Mutating a nanobody against a Steinernema dynein light chain

The starting design was a 125-residue nanobody (VHH) that rested all three of its CDR loops on a mostly helical face of a dynein light chain from Steinernema. The structures and outcomes described here all came from computation, and none was measured in an experiment.

Target sequence: MTVSSPKNKYSLDATELRPMIQKCSMPPEMRDYAVKMSSTFIQRQMTDDDVARELRSAFDQKFGRGWNVIVGRDFGEFVSHFRQRYIFFYVGRSAIVIYKCPS

Starting nanobody: QVQLVESGGGVVQPGRSLRLSCAASGSTDNIYLMGWYRQAPGKQRELVASIYVHSGKTNYADSVKGRFTISRDNSKNTMYLQMNSLKPEDTAVYYCYANALIMSSGWTGSSEKYWGQGTQVTVSS

Modelled complex:
């Protein structure tokens, strides 16, 4: 049987969890930190809540307070009011938004 | 390169307390998780407690819940394990460990695990 259908879409390994950046206004260092940290957390199969909590705390500590993180699958809309402090990306089926609110 | 040094082990009577410390040094900026494993003679190393560096969320093995408390000093690279109501079953070598992000080039999220040399805890009457 030669079925070229997509692989069972849940046979994820480290190679298949590469980040897919959708939108990014962050400087390269901040972007890379967001992406690598998130990829590590998803590979460890942390829950969405734990991923969001650890990412937000890490960003607050490293880049100043005021960060927000959303982790989920099929959310569409978000609002960004601050330049150069926003990223939206996927790791596997996880959608992740990290942004900093003004003040 | 991360170095971990444990201290605080010793011999105590059942029901008493000990506090273990783990000092991290070297390239510690990318550590995101720290914790304690223990190994009794003839047994496999088992997780005792862990703590996420940034959020402070903790996890405990069922056998130590309510008796052990893991904590971390935010101003230092030092983690603690407060061990109360010690039992003979807690006798083991206790190892500090840390997971650190690998920030080398490339897209893959990966981490490296580091271990201390261990500190002996002996609970006997």
């Amino acid at each position: 049987m030669t079925v070229s259908s997509p692989k069972n879409k849940y046979s994820l390994d480290a190679t298949e969890l590469r980040p897919m950046i959708q939108k990014c206004s962050m400087p390269p260092e901040m972007r890379d930190y967001a992406v690598k940290m998130s990829s590590t957390f998803i590979q460890r199969q942390m829950t969405d809540d734990d991923v969001a909590r650890e990412l937000r705390s890490a960003f607050d500590q490293k880049f100043g307070r005021g960060w927000n993180v959303i982790v989920g699958r099929d959310f569409g809309e978000f609002v960004s009011h601050f330049r150069q402090r926003y990223i939206f990306f996927y790791v596997g089926r996880s959608a992740i938004v990290i942004y900093k609110c003004p003040s | 390169q991360v170095q971990l040094v444990e201290s605080g082990g010793g011999v105590v009577q059942p029901g008493r307390s000990l506090r273990l410390s783990c000092a991290a040094s070297g390239s510690t900026d990318n550590i995101y998780l720290m914790g304690w494993y223990r190994q009794a003679p003839g047994k496999q190393r088992e997780l005792v407690a862990s703590i996420y560096v940034h959020s402070g969320k903790t996890n405990y093995a069922d056998s130590v819940k309510g008796r052990f408390t893991i904590s971390r000093d935010n101003s230092k690279n030092t983690m603690y394990l407060q061990m109360n109501s010690l039992k003979p079953e807690d006798t083991a070598v206790y190892y500090c460990y840390a997971n650190a992000l690998i920030m080398s080039s490339g897209w893959t999220g990966s981490s490296e695990k580091y271990w201390g040399q261990g500190t002996q805890v002996t609970v006997s009457s």

Residues are numbered sequentially along each chain, with no antibody numbering scheme. In CDR1, Y32 lay against target T40, F41 and R44. In CDR2, Y52 packed against target M46 and E54, while H54 sat on target E54, S57 and A58 and hydrogen bonded to E54 and Q61. Binder S55 touched target R53 and also hydrogen bonded to E54, and binder K57 formed a salt bridge with target D50. In CDR3, L101 covered target M37 and T40, M103 met Y33 and K36, and W107 reached P19. Binder G106 and S110 made backbone hydrogen bonds to target K36 and T40, respectively.

Each trial mutated the best design so far, called the reference, and was judged against it. Mutations always refer to the nanobody.

Trial 1, G109W+S110N in CDR3, was computed to be strongly unfavorable. Binder G109 had grazed target K36, S39, T40 and Q43, and S110 had its backbone bond to T40. The variant could not be placed on the target with confidence, so there were no new contacts to read. A tryptophan may have crowded the helix or disturbed a loop shape that needed glycine, but the two mutations came together and neither could be blamed alone. Both were dropped.

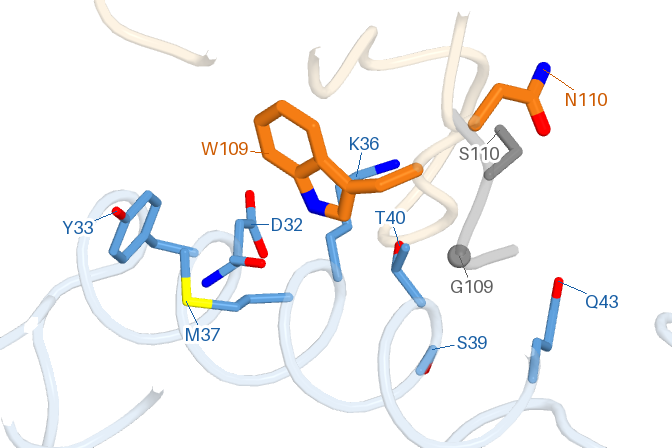
G109W+S110N is laid onto the earlier pose near target K36, S39, T40 and Q43, with old side chains in gray, new ones in orange and target residues in blue. Each close-up shows one of several predicted models, with close polar atoms joined by dashes; the text follows the consensus of the predictions, so the two can differ.

Trial 2 made Y52F+H54F in CDR2, and the pair was computed to be favorable. Binder F52 kept the tyrosine's packing on target M46 and E54. Binder F54 gave up the histidine's side-chain hydrogen bond to target Q61 and its packing on E54, but it held S57 and A58, kept the backbone bonds to E54 and Q61, and newly reached M37. Less polar rings plausibly suited these methionine-lined spots, though the gain could not be divided between the two mutations. This variant became the reference.

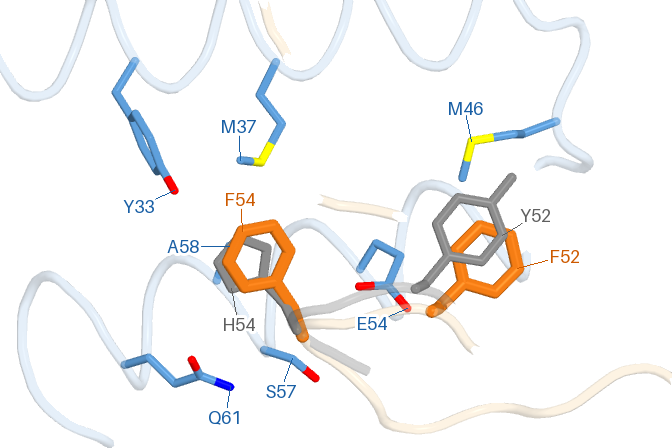
Y52F+H54F is shown with target M37, M46, E54, S57, A58 and Q61.

In trial 3, L101M in CDR3 was computed to be favorable. The methionine covered the same target residues as the leucine had, M37 and T40. Elsewhere, binder F52 picked up target D50, and binder K113 came close to the like-charged target R44. These contacts did not clearly explain the gain, although a flexible, unbranched side chain may have fitted that surface more closely. The mutation was carried forward.

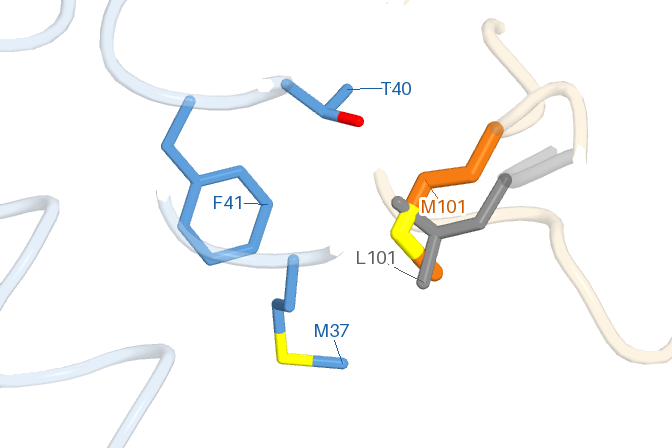
L101M is shown beside target M37, T40 and F41.

Trial 4 tested N99D in CDR3, which was computed to be favorable. The asparagine had only brushed target R44, whereas the aspartate formed a salt bridge with it. Adding a negative charge at nearly constant size, next to an arginine, was the likely source of the improvement. Binder W107 also gained a backbone bond to target S39, while Y32 lost its packing on target T40 and R44, and G106 lost its bond to target K36. D99 joined the reference.

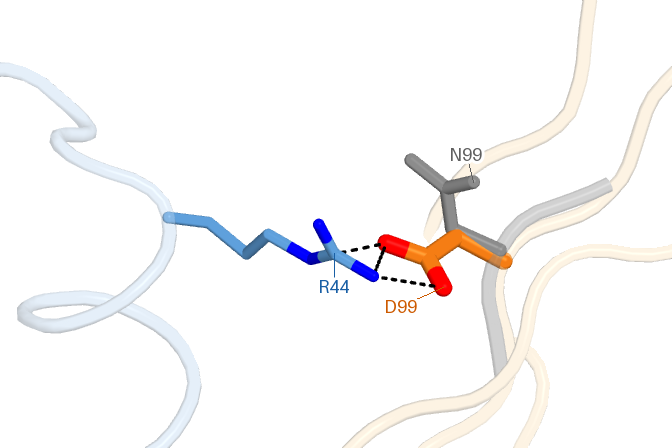
N99D is shown next to target R44.

For trial 5, F54W in CDR2 was computed to be unfavorable. The tryptophan still packed on target M37, S57 and A58 and added E54, but of the two backbone bonds it kept only the one to E54, losing Q61. Binder V53 and G106 gained backbone bonds to target E54 and K36, and W107 lost its bond to S39. The larger ring may have nudged the loop out of its best position. The reference kept F54.

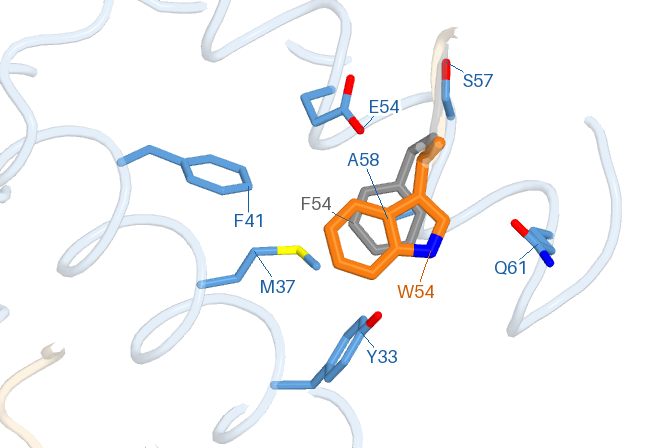
F54W is shown among target M37, E54, S57, A58 and Q61.

Trial 6, S110K in CDR3, was computed to be about neutral. By this stage the serine only skimmed target T40, and the lysine made similarly slight contact with T40 and Q43. Binder Y32 regained target T40 and W107 lost its bond to target S39. Position 110 seemed to lie at the rim, where a long charged side chain could stay in solvent. The reference was unchanged.

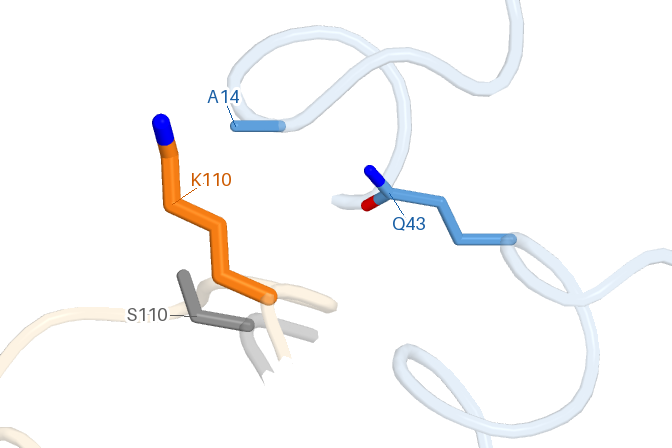
S110K is shown with target A14 and Q43.

The mutation in trial 7 was F52N in CDR2, computed to be strongly unfavorable. The phenylalanine had packed against target M46, D50 and E54, and with asparagine no reliable binding pose emerged. Since both tyrosine and phenylalanine had supported a pose, the likely problem was that a small polar amide could not replace a ring lying over the methionine and the carbon portions of the acidic side chains. F52 stayed.

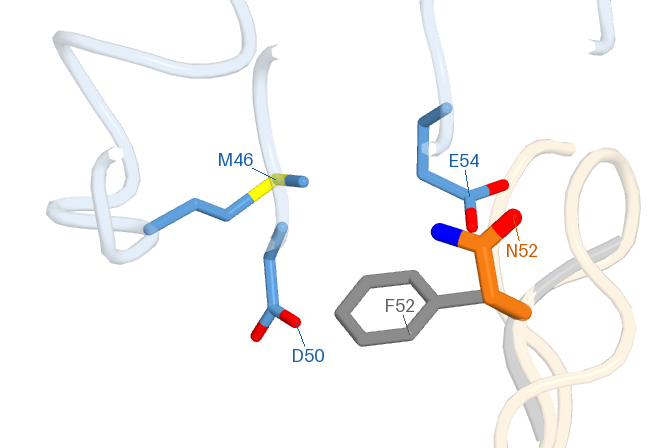
F52N is overlaid on the earlier pose beside target M46, D50 and E54.

In trial 8, S55R in CDR2 was computed to be strongly unfavorable. The serine had touched target R53 and bonded to target E54 through both backbone and side chain. The arginine kept the backbone bond and made a salt bridge with target D50, but it lost the side-chain bond and brought its positive charge close to R53. Binder F52 lost target D50 and K57 moved away from R53, while Y32 and F54 gained some packing. Bulk and repulsion probably outweighed the new salt bridge, and the mutation was discarded.

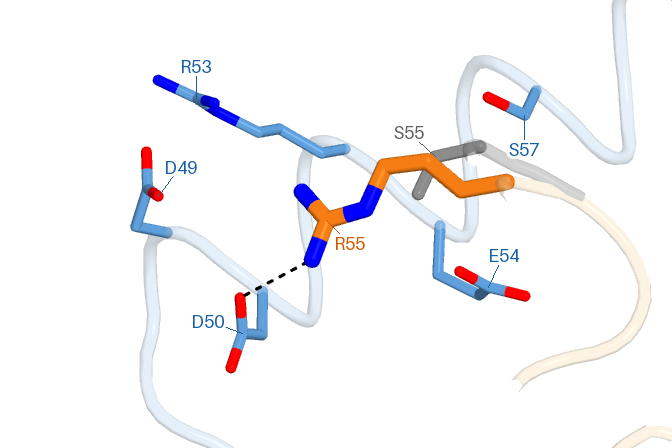
S55R is shown with target D50, R53, E54 and S57.

Trial 9 introduced W107D in CDR3, and its computed effect was roughly neutral. The tryptophan had lain on target R18 and P19, with a backbone bond to S39. The aspartate had no lasting contact with the target, and binder Y32 regained target T40. That such a large side chain could go without clear cost suggested that this outlying contact contributed little. The reference retained W107.

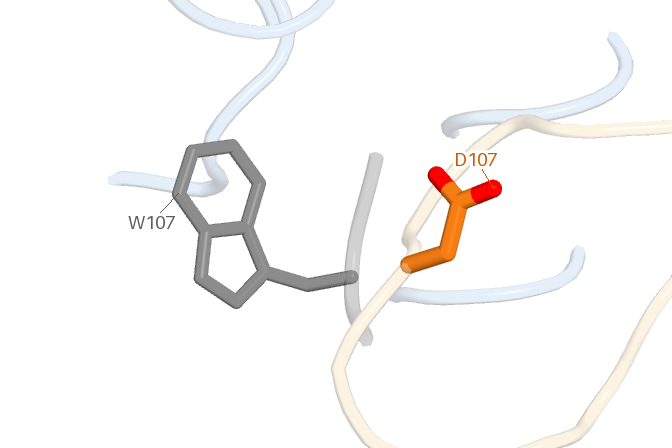
W107D is shown with the old binder laid onto the new pose, where no target residue is close enough to be drawn.

Trial 10, K57D in CDR2, was computed to be strongly unfavorable. The lysine had formed a salt bridge with target D50 while lying against target R53, despite their like charges. The aspartate variant gave no trustworthy pose. Reversing the charge presumably removed the bridge and set a carboxylate against D50, with target E54 also nearby, and any attraction to R53 apparently did not compensate. K57 was kept.

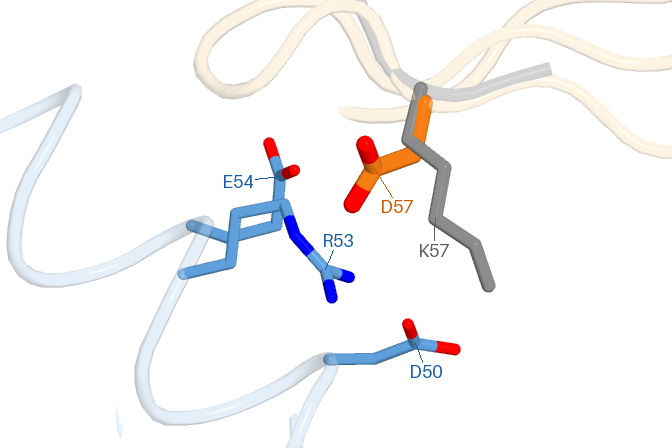
K57D is superimposed on the earlier pose near target D50, R53 and E54.

With M103L in CDR3, trial 11 was computed to make little difference. The methionine had packed on target Y33 and K36 and made a backbone bond to K36. The leucine kept only Y33, and binder W107 lost its bond to target S39. Either hydrophobic side chain seemed adequate here, and the K36 contacts looked dispensable. The reference stayed as it was.

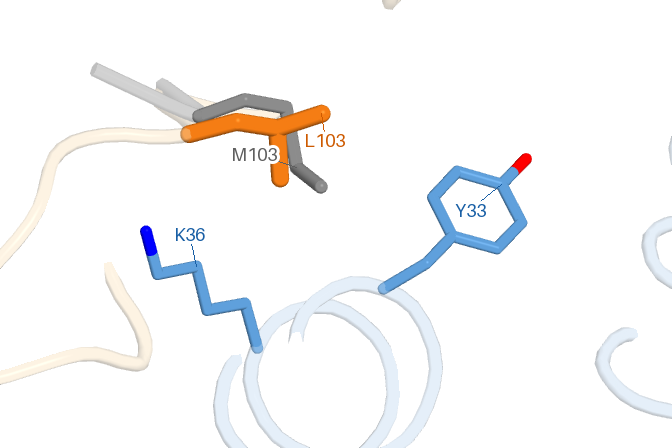
M103L is shown against target Y33 and K36.

Trial 12 made Y32F in CDR1, computed to be about neutral. The tyrosine had been packing on target F41 and M46, and the phenylalanine touched those plus T40 and R44. Binder G106 regained its bond to target K36, while M103 lost target Y33. The hydroxyl therefore appeared unnecessary, but the broader contact brought no clear benefit, and Y32 remained.

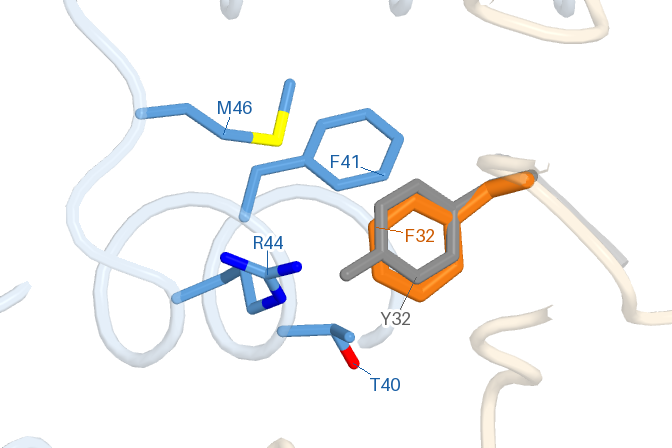
Y32F is shown with target T40, F41, R44 and M46.

In trial 13, W107Y in CDR3 was computed to be essentially neutral. The tyrosine held on to target P19 but lost the tryptophan's packing on R18 and its backbone bond to S39, and binder K113 came to rest against target R44. With tryptophan, tyrosine and aspartate all faring alike, position 107 looked permissive. The mutation was not adopted.

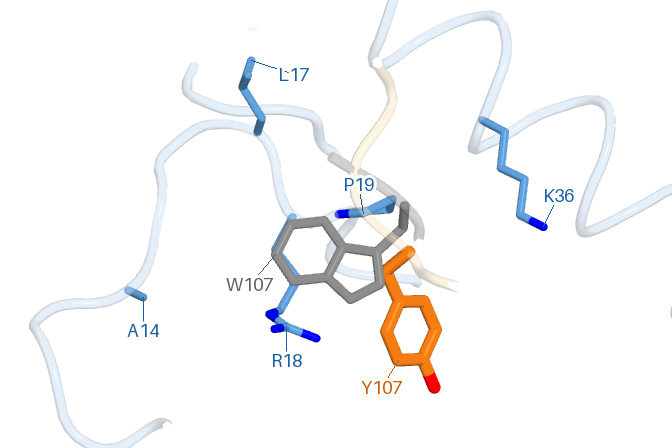
W107Y is shown near target L17, R18, P19 and K36.

Trial 14 tested S55N in CDR2, which was computed to be strongly unfavorable. The asparagine preserved the serine's contact with target R53 and both kinds of hydrogen bond to target E54, and it added packing on E54. Binder F54 packed more on target E54 and Q61 but lost its backbone bond to Q61, K57 left target R53, and G106 bonded to target K36. The contacts did not account for so large a drop. Because both arginine and asparagine fared badly and displaced neighboring contacts, the site may have had room only for a small residue. S55 stayed.

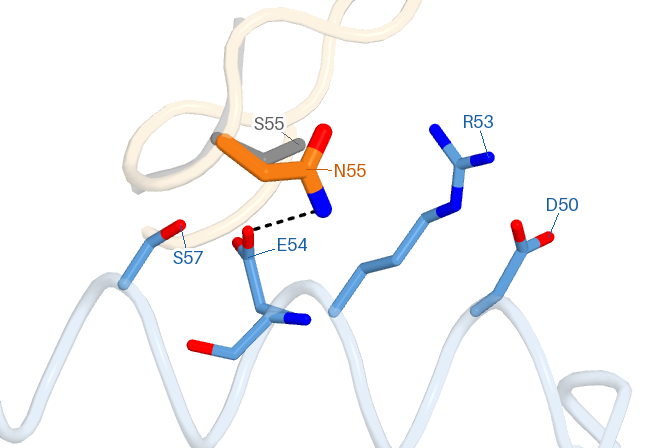
S55N is shown with target D50, R53, E54 and S57.

For trial 15, Y32R in CDR1 was computed to be strongly unfavorable. The tyrosine had rested on target F41 and M46, and the arginine variant had no dependable pose. Given that phenylalanine was tolerated, the likely causes were the loss of a ring from a hydrophobic patch and the arrival of a positive charge near target R44. The reference kept its tyrosine.

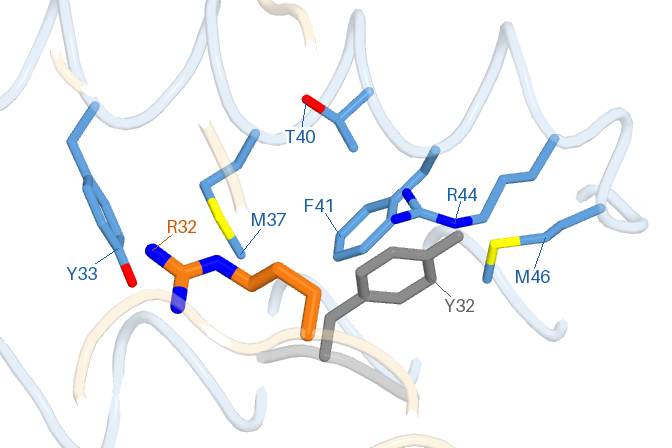
Y32R is laid onto the earlier pose beside target T40, F41, R44 and M46.

Trial 16, F52W in CDR2, was computed to be unfavorable. The tryptophan packed on target M46 and E54 but lost the phenylalanine's contact with D50. Binder Y32 regained target T40 and R44, S55 gained a hydrogen bond to target R53, and K113 moved away from R44, yet these shifts did not add up to a benefit. The position seemed to fit a single ring best, with the bulkier indole costing less than the small asparagine had. F52 was retained.

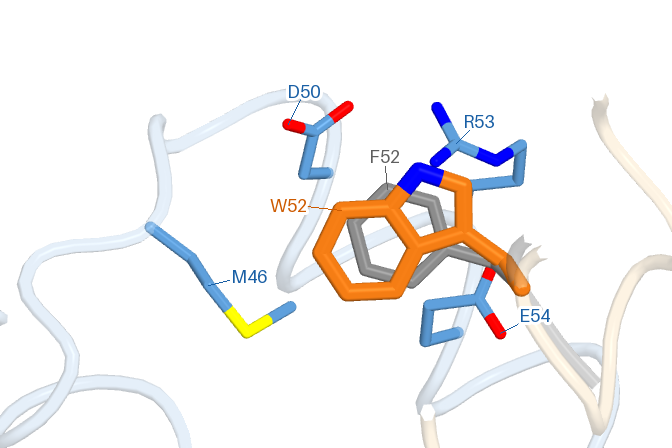
F52W is shown with target M46, D50, R53 and E54.

The best design overall was the reference established in trial 4, carrying Y52F+H54F+N99D+L101M. It was computed to be far more favorable than the starting design, and its interface was predicted with confidence.

Final nanobody: QVQLVESGGGVVQPGRSLRLSCAASGSTDNIYLMGWYRQAPGKQRELVASIFVFSGKTNYADSVKGRFTISRDNSKNTMYLQMNSLKPEDTAVYYCYADAMIMSSGWTGSSEKYWGQGTQVTVSS

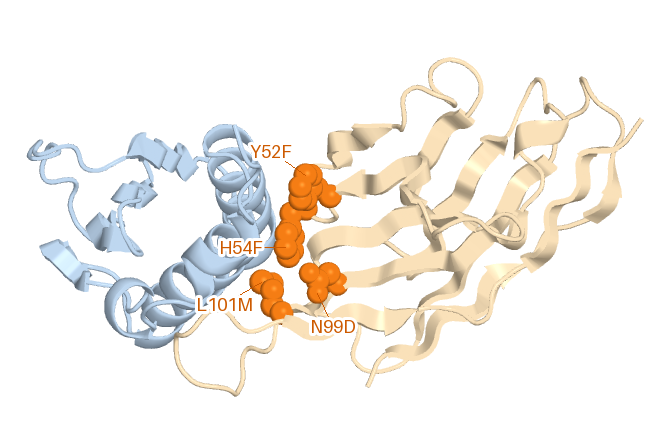
The whole final complex is shown with the target in pale blue, the binder in pale orange and the side chains that differ from the start as orange spheres.

For this target, the predictions favored single aromatic rings on the hydrophobic parts of the helical face: tyrosine or phenylalanine at binder position 32 over target F41 and M46, phenylalanine at 52 over M46, D50 and E54, and phenylalanine at 54 over M37, S57 and A58. They preferred methionine to leucine at binder 101, against target M37 and T40. Around that core they favored a small serine at binder 55 bonding to target E54, and two matched charges, binder K57 with target D50 and binder D99 with target R44. Binder positions 103, 107 and 110 accepted the single mutations tried there without clear gain or loss.

The changes to avoid, by the same predictions, were tryptophan at binder 52 or 54, replacing the rings at 32 or 52 with charged or small polar residues, enlarging 55, reversing the charge at 57, and the combination G109W+S110N. Extra contacts alone were a poor guide, since the modelled interface favored side chains of the right size and charge for each spot.